# Side chains at the interface of a minibinder and a TetR regulator

The target was a TetR family transcriptional regulator from Actinomycetes.

Target sequence: MRADARRNRARVLEVAQQVFAEEGLAVPIDEIARRAGVGVGTVYRHFPTKDALFVAIIQERLRSVGEVARKLAEGPAAGRAFFGFFERMVRDASLNKALFDALAAGGGLNQELTAEARQVMMTGLGDLLAKAQEAGEVRPDLTAADVKTLIVGCLSMARQGTADPGLMVGVVCAGMRPVSPVRTPEA

Starting minibinder: SKEEKEEKKKKKEKKLIKAFMEAFNRFEVAKAMLDGPSDPEEKEEAMDIAIKSIAQIFALLMQLQDN

Structure prediction before any mutation:
Amino acid sequence: MRADARRNRARVLEVAQQVFAEEGLAVPIDEIARRAGVGVGTVYRHFPTKDALFVAIIQERLRSVGEVARKLAEGPAAGRAFFGFFERMVRDASLNKALFDALAAGGGLNQELTAEARQVMMTGLGDLLAKAQEAGEVRPDLTAADVKTLIVGCLSMARQGTADPGLMVGVVCAGMRPVSPVRTPEA
Amino acid sequence: SKEEKEEKKKKKEKKLIKAFMEAFNRFEVAKAMLDGPSDPEEKEEAMDIAIKSIAQIFALLMQLQDN
Repeated sequence: MRADARRNRARVLEVAQQVFAEEGLAVPIDEIARRAGVGVGTVYRHFPTKDALFVAIIQERLRSVGEVARKLAEGPAAGRAFFGFFERMVRDASLNKALFDALAAGGGLNQELTAEARQVMMTGLGDLLAKAQEAGEVRPDLTAADVKTLIVGCLSMARQGTADPGLMVGVVCAGMRPVSPVRTPEA
Repeated sequence: SKEEKEEKKKKKEKKLIKAFMEAFNRFEVAKAMLDGPSDPEEKEEAMDIAIKSIAQIFALLMQLQDN
């Protein structure tokens, strides 16, 4: 792909993201092309349909989400970032049945977007977990898959109508901290 | 009826797409605060918003999958 074509594609995506955020999805591709200063024919060559444009926007945003997740993992408070992420995933997913079902079952309407979203989230979760383990904040024997299982478990407990879902999340989070070492005599 | 079910499904999908775009807007604001010269307290708040927005975006993508 030529450098000017890559710049035109990026400019169209940037403009479309702003337009869709401010004005909604009803704005025609022709108008997006006009605002981006890119020929309509060139836009249609990159994005044959508005759906293709929307999918491309989602994919670019998922990459940005993954980058921020990595930055959070590399910060000086990696343990707080990990537990904060865990708690928020459970809290926000418990308000959203579709997320719970997707985490438990896998699969989806747009398989490419669903697979990419899952990969971004699992990669970000893995990075946060690894850094929290390196910092001594999370027990070293957990994998990202184990943590996902714990998230799904917490969501299942919330669906049982517990009186205090925050307590259950707190118990699970406490269990993820390292086991206190047994005192050993100094030599 | 079939027509009522189909219309209700379309309205739900439009509402979810709107919520999706709003969640990305919140994420973009938080990202800008994390990348910019914000003070430590503002960066803490931006970190919380970024994590929440990421969780919301993932949840909404899964709902579009179901519709």

All structures and effects described here were computed, by predicting each complex and judging its interface, and none was measured.

## The second helix and its neighbours

Step 1 placed aromatic side chains on both binder helices with E28Y/A59W/Q63Y. The starting design had no reliable position on the target, so the old residues had no assignable partners. Predicted binding was about the same, the placement remained uncertain, and the substitutions were dropped.

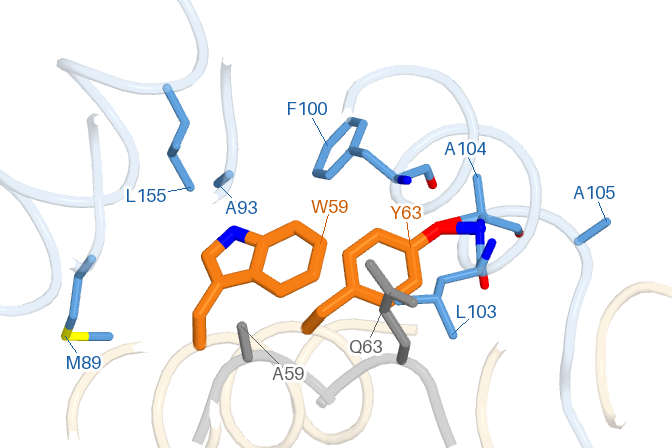
A59W/Q63Y near target M89, A93 and F100, with old side chains gray, new ones orange and target residues blue. The close-ups each come from a single predicted structure, whose polar contacts are dashed; the text goes by what most predictions agree on, which may be fewer bonds.

Step 2 made A59K/L61V/N67L in the second helix and the tail beyond it, again with no known contacts to replace. Little changed in predicted binding. This variant could not be placed reliably either, and the starting design stayed.

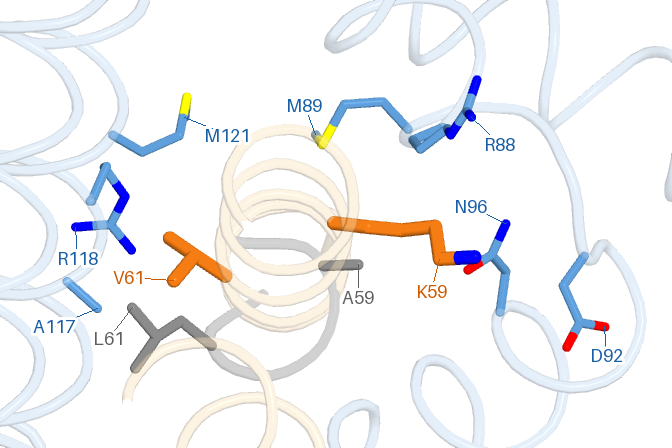
A59K/L61V near target M89, D92, A117 and M121.

Step 3 replaced two second-helix methionines, their partners likewise unknown, with M47F/M62V. Predicted binding stayed level, with no dependable model of the complex to interpret, and neither substitution was kept.

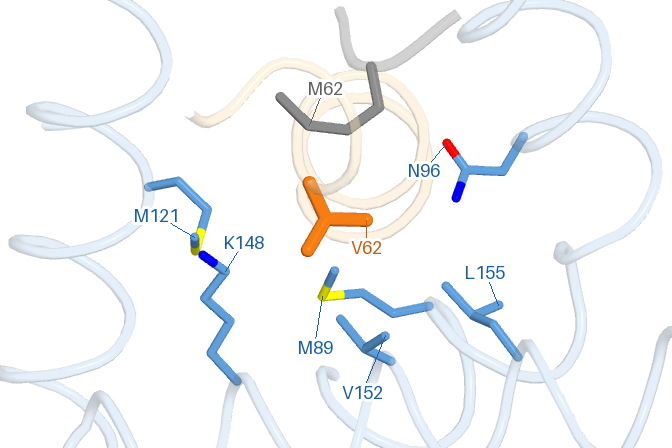
M62V near target M121, K148 and V152.

Step 4 changed the charge on each helix with K14E/Q56R, at positions whose contacts were still undefined. Predicted binding became stronger, making this the best design so far. The binder now had a credible placement, with its E14 against target L25 and its R56 against target D92. An arginine near an aspartate may be electrostatically favorable, but no salt bridge was modelled, and either substitution could have been responsible.

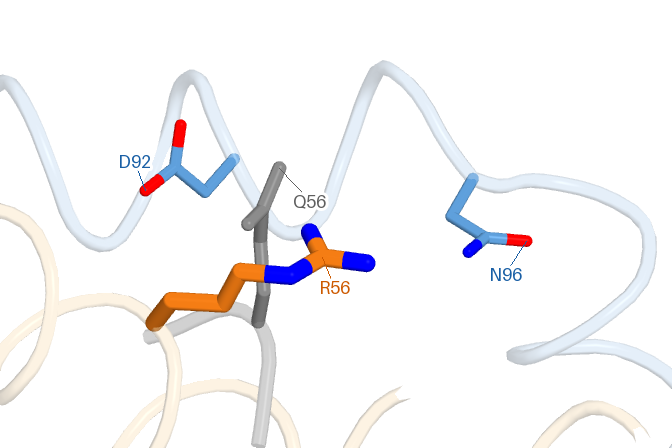
Q56R beside target D92 and N96.

## The first helix and the tail

Step 5 tried L16N/A55G/L64R. Binder L16 had touched target L99 and L103, binder A55 had rested on target F85, R88 and M89, and binder L64 had met target L103 and L109. Predicted binding held steady, and the variant was set aside. The asparagine retained target L99, the glycine only grazed R88 and M89, and the arginine lay against F100. Apparently none of the three original side chains was essential at this stage.

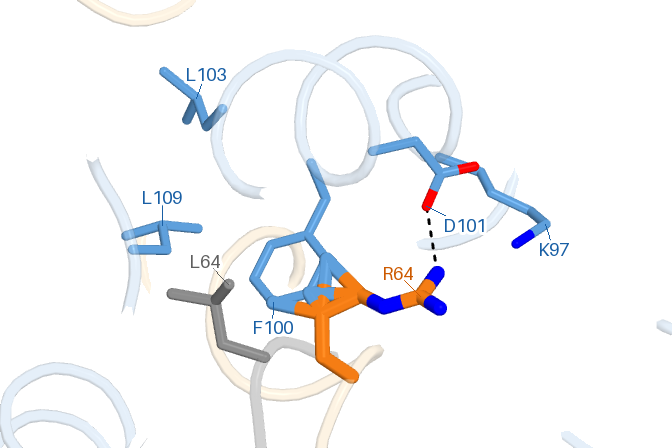
L64R near target F100, L103 and L109.

Step 6 introduced E13Q/F24R. Binder E13 had hydrogen-bonded to the backbone of target G108, while binder F24 lay against target Q17, I58 and R61. The result was weaker predicted binding, and the binder lost its defined placement. Putting a positive charge beside the target's hydrophobic I58 and positive R61 is a plausible cause, although E13Q may have contributed.

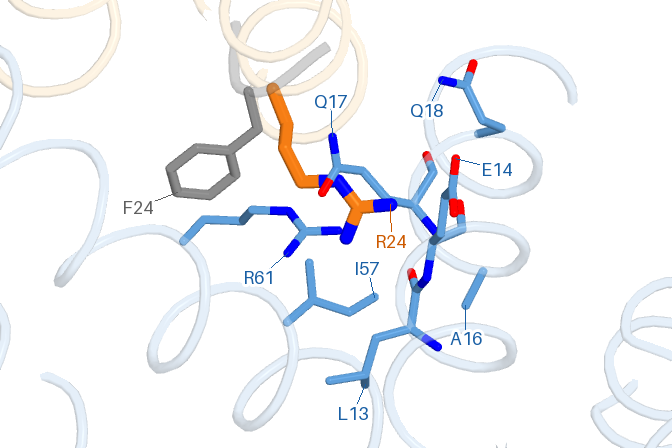
F24R overlaid on the earlier pose, near target Q17, I57 and R61.

In step 7, K18R/L64I replaced a lysine touching target A21 and the leucine touching target L103 and L109. Predicted binding was essentially unchanged, so the step 4 design remained the best so far. Binder R18 hydrogen-bonded to the backbone of target A21 and E22, but binder I64 kept only target L103, and binder D48 lost its salt bridge to target R88. Gains and losses may have cancelled.

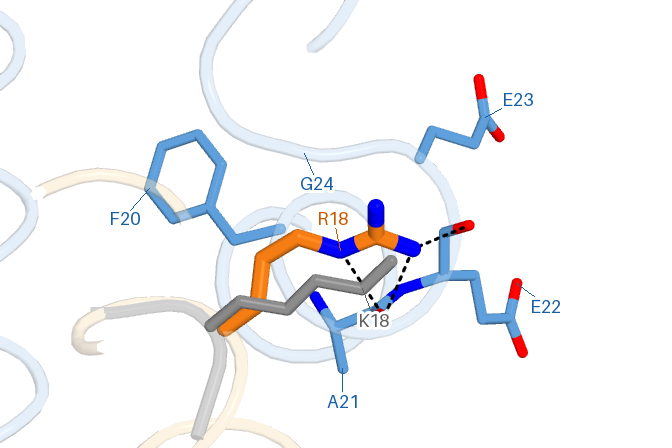
K18R beside target A21, E22 and G24.

Step 8 made E28K/L64F, where binder E28 had formed a salt bridge with target R61 and binder L64 still met target L103 and L109. Predicted binding weakened, and no trustworthy arrangement emerged. The lysine may have been repelled by target R61, or the rigid phenyl ring may have fitted poorly at the tail.

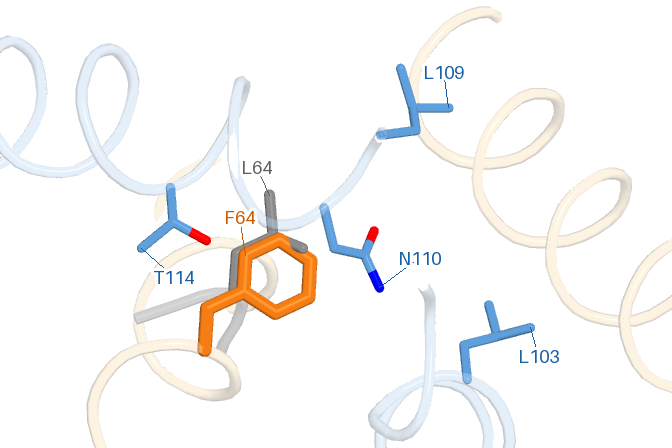
L64F near target L103, L109 and T114.

Step 9 combined F24M/I57M/L64H. The phenylalanine had contacted target Q17, I58 and R61, the isoleucine had skimmed L62 and V65, and the leucine had met L103 and L109. This variant was predicted to bind more weakly, and its position was too uncertain to assign contacts. Both replacements of binder F24 had now accompanied a loss, as had both rings at position 64, suggesting preferences that no step isolated.

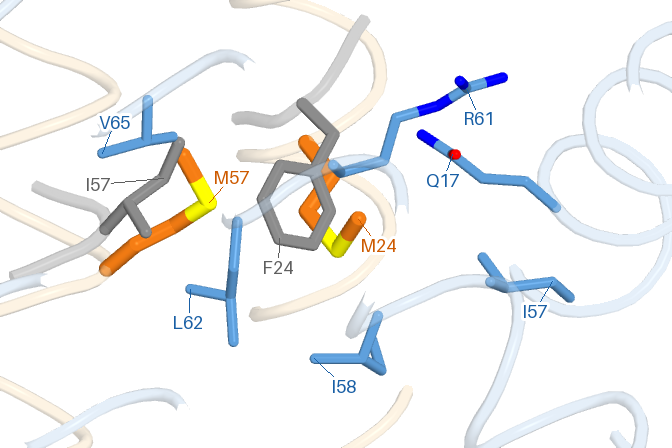
F24M/I57M near target I58, R61, L62 and V65.

Step 10 applied L16K/A55S to the leucine beside target L99 and L103 and the alanine facing target F85, R88 and M89. Predicted binding fell, and the placement became unreliable. Since asparagine and glycine had been tolerated here, lost hydrophobic contact alone is a poor explanation. A positive charge at binder position 16, or a hydroxyl in the snug space at 55, may have been harder to accommodate.

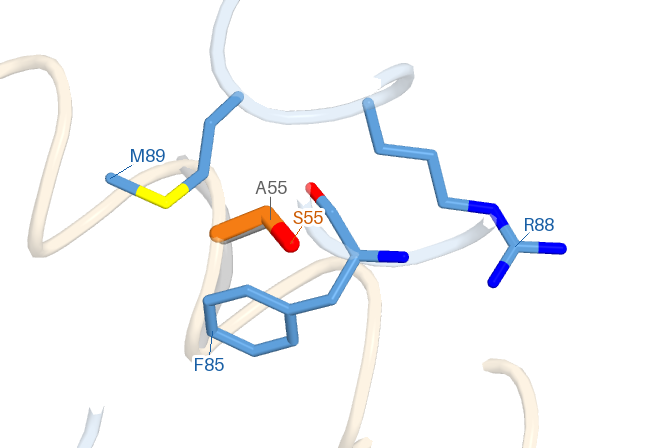
A55S overlaid on the earlier pose, near target F85, R88 and M89.

## The hydrophobic face of the two helices

Step 11, still built on the step 4 design, made A19V/I51L. Binder A19 had scarcely reached target L99, and binder I51 had lain against target F85 and R88. Predicted binding became much stronger, and both substitutions were carried forward. The valine made fuller contact with target L99, while the leucine kept F85 and exchanged R88 for L72. Elsewhere, binder M21 gained target I58 and binder L61 gained target L62. A better fit between nonpolar surfaces probably helped, though the two substitutions were never tested apart.

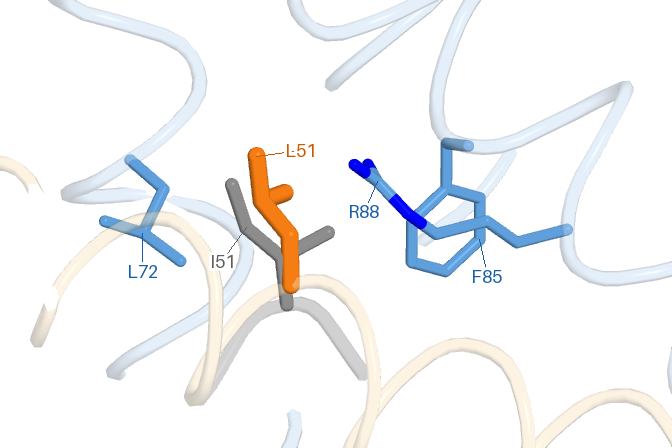
I51L among target L72, F85 and R88.

Step 12 made K18Q/L61I/N67L. The lysine had brushed target F20, A21 and E22, the leucine had contacted L62, A117 and M121, and the asparagine had touched A104. Stronger predicted binding made this the best design so far. Binder Q18 hydrogen-bonded to the backbone of target F20 and A21 and leaned on L25. Binder I61 met target A117, R118 and M121, and binder L67 formed a backbone hydrogen bond with target Q111. Binder L16 and F20 also gained target L109, so the benefit may have been spread over several sites.

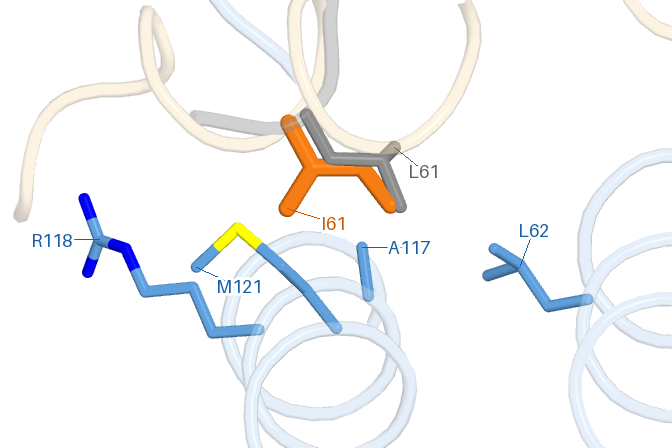
L61I among target L62, A117, R118 and M121.

Step 13 introduced K9R/M21F/A59K. Binder K9 had only grazed target G106, whereas binder M21 nestled among target Q17, F20, A21, F54 and I57, and binder A59 faced target M89, D92 and A93. Predicted binding was far weaker. The arginine found no lasting partner, the phenylalanine traded target Q17, A21 and F54 for L25 and I58, and the lysine lay against M89, L95 and L155. The ring may have suited the pocket less than flexible methionine did, and the lysine's charge may have been costly in nonpolar surroundings, despite a hydrogen bond to the backbone of target M89.

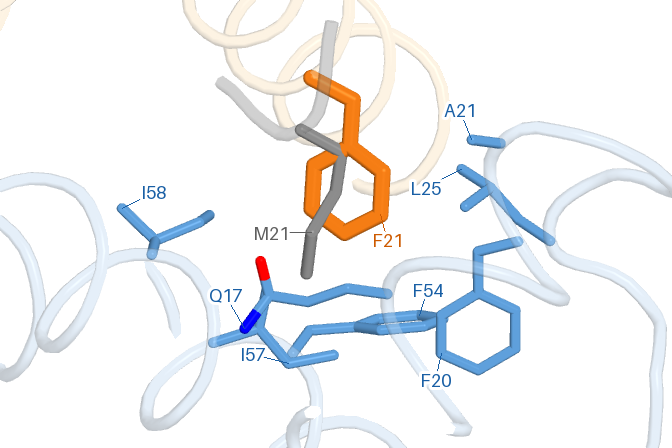
M21F among target Q17, F20, F54 and I57.

Step 14 tried E28A/I61L, replacing the glutamate paired with target R61 and the isoleucine against target A117, R118 and M121. Predicted binding weakened sharply. The alanine made no consistent contact, and the restored leucine touched only target L62 and A117. Binder L16 and F20 also lost target L109. Uncovering target R61, undoing part of step 12, or both could explain the drop.

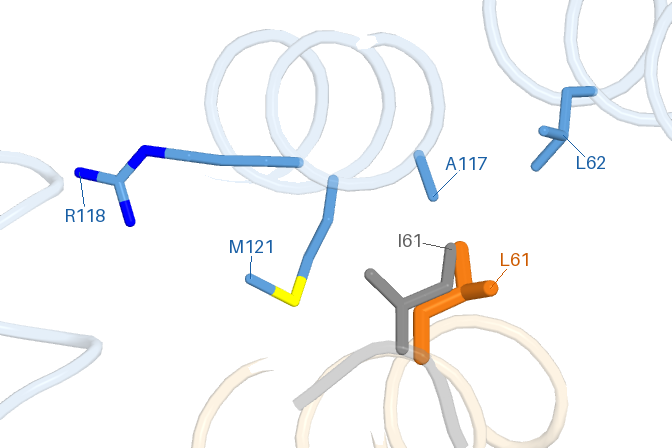
I61L among target L62, A117, R118 and M121.

Step 15 made Q18R/L34I/I54L. The glutamine had bonded to the target backbone at F20 and A21, the leucine had touched target L72, and the isoleucine had sat among V65, V68, A69 and F85. Much weaker predicted binding followed. Binder R18 merely brushed target L25, binder I34 had no stable partner, and binder L54 gained target L72 but lost V65 and V68. Any of these losses could have mattered. Leucine and isoleucine branch at different carbons, so despite equal size they need not fill the same space.

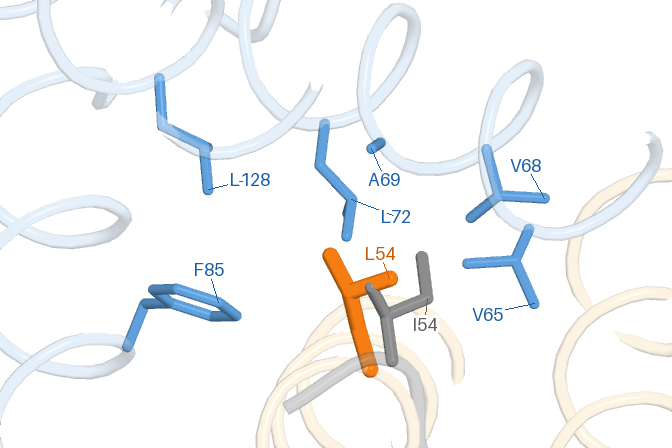
I54L among target V65, V68, A69, L72 and F85.

## Around target R61, M89 and R118

In step 16, E28L/A59I replaced the salt-bridge partner of target R61 and the alanine facing target M89, D92 and A93. Predicted binding hardly moved, and the step 12 design was retained. Binder L28 still lay against target R61, and binder I59 touched target M89 and A93. The salt bridge therefore seemed dispensable, unless A59I compensated for it. Arginine has a hydrocarbon stem, and covering it without adding positive charge may be what counts, consistent with the losses that accompanied lysine and alanine at position 28.

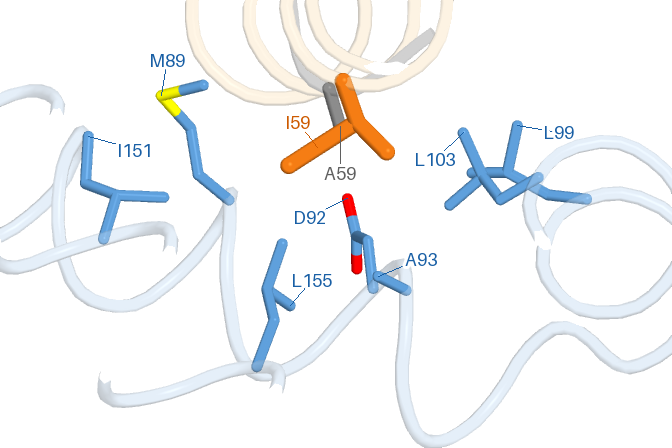
A59I near target M89, D92 and A93.

Step 17 tried F27H/L64M/Q65N. Binder F27 had covered target S64, V65 and V68. Binder L64 by now touched target L109 and T114 and made a backbone hydrogen bond with R118, while binder Q65 skimmed target A104, T114 and R118. Predicted binding came out weaker. The histidine lost target S64, the methionine kept its packing but not the hydrogen bond, and the asparagine remained peripheral. Binder L67 also lost its bond to target Q111. A more polar ring against the target's valines, or a loosened tail, may account for the decline.

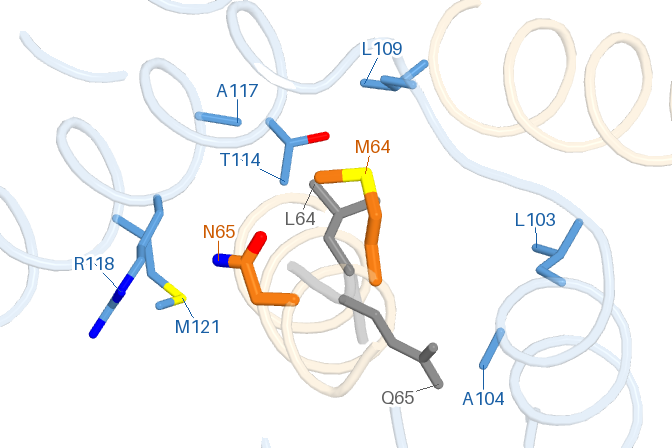
L64M/Q65N near target L109, T114 and R118.

Step 18 made E13H/F58R. Binder E13 had lightly touched target G108, and binder F58 had lain among target F85, M89, V120, M121 and G124. Predicted binding was greatly weakened, and the binder could no longer be placed with confidence. Burying a charge in this nonpolar pocket is the likeliest cause, although F58R was not tested alone.

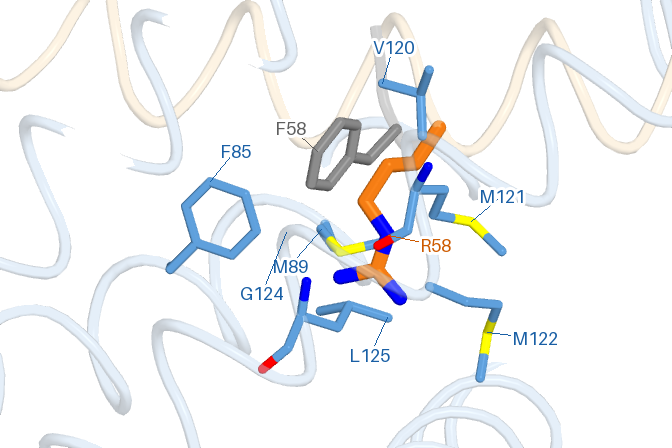
F58R overlaid on the earlier pose, among target F85, M89, V120 and M121.

## The interface as a whole

The best design overall came from step 12. It carried K14E/K18Q/A19V/I51L/Q56R/L61I/N67L and was predicted to bind far more strongly than the start.

Final sequence: SKEEKEEKKKKKEEKLIQVFMEAFNRFEVAKAMLDGPSDPEEKEEAMDIALKSIARIFALIMQLQDL

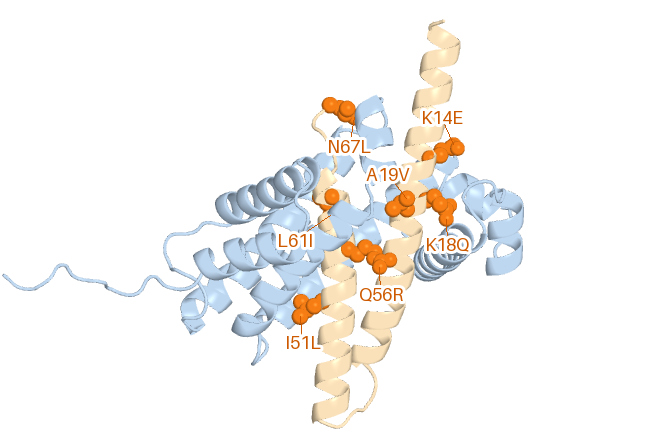
The final complex, with the target pale blue, the binder pale orange and side chains that differ from the start as orange spheres.

The predictions favor a closely fitted hydrophobic face across both binder helices, though each preference is inferred from grouped substitutions. On the first helix, that means valine at 19 against target L99, flexible methionine at 21 beside target F20 and F54, and phenylalanines at 24 and 27 along target I58 to V68. On the second, it means leucine at 51 reaching target L72, isoleucine at 54 against target V65 and V68, a small nonpolar residue at 55, phenylalanine at 58 between target F85 and M121, and isoleucine at 61 beside target A117.

Around this face, the predictions favor glutamine at 18 bonding to the target backbone, glutamate or leucine at 28 covering target R61, and a tail that keeps its hydrogen bonds to target Q111 and R118. They also support retaining binder E14 and R56, with which a defined placement first appeared. They argue against positive charge at binder positions 16, 24, 28, 58 and 59, against rings at 21 and 64, and against treating leucine and isoleucine as interchangeable in the core.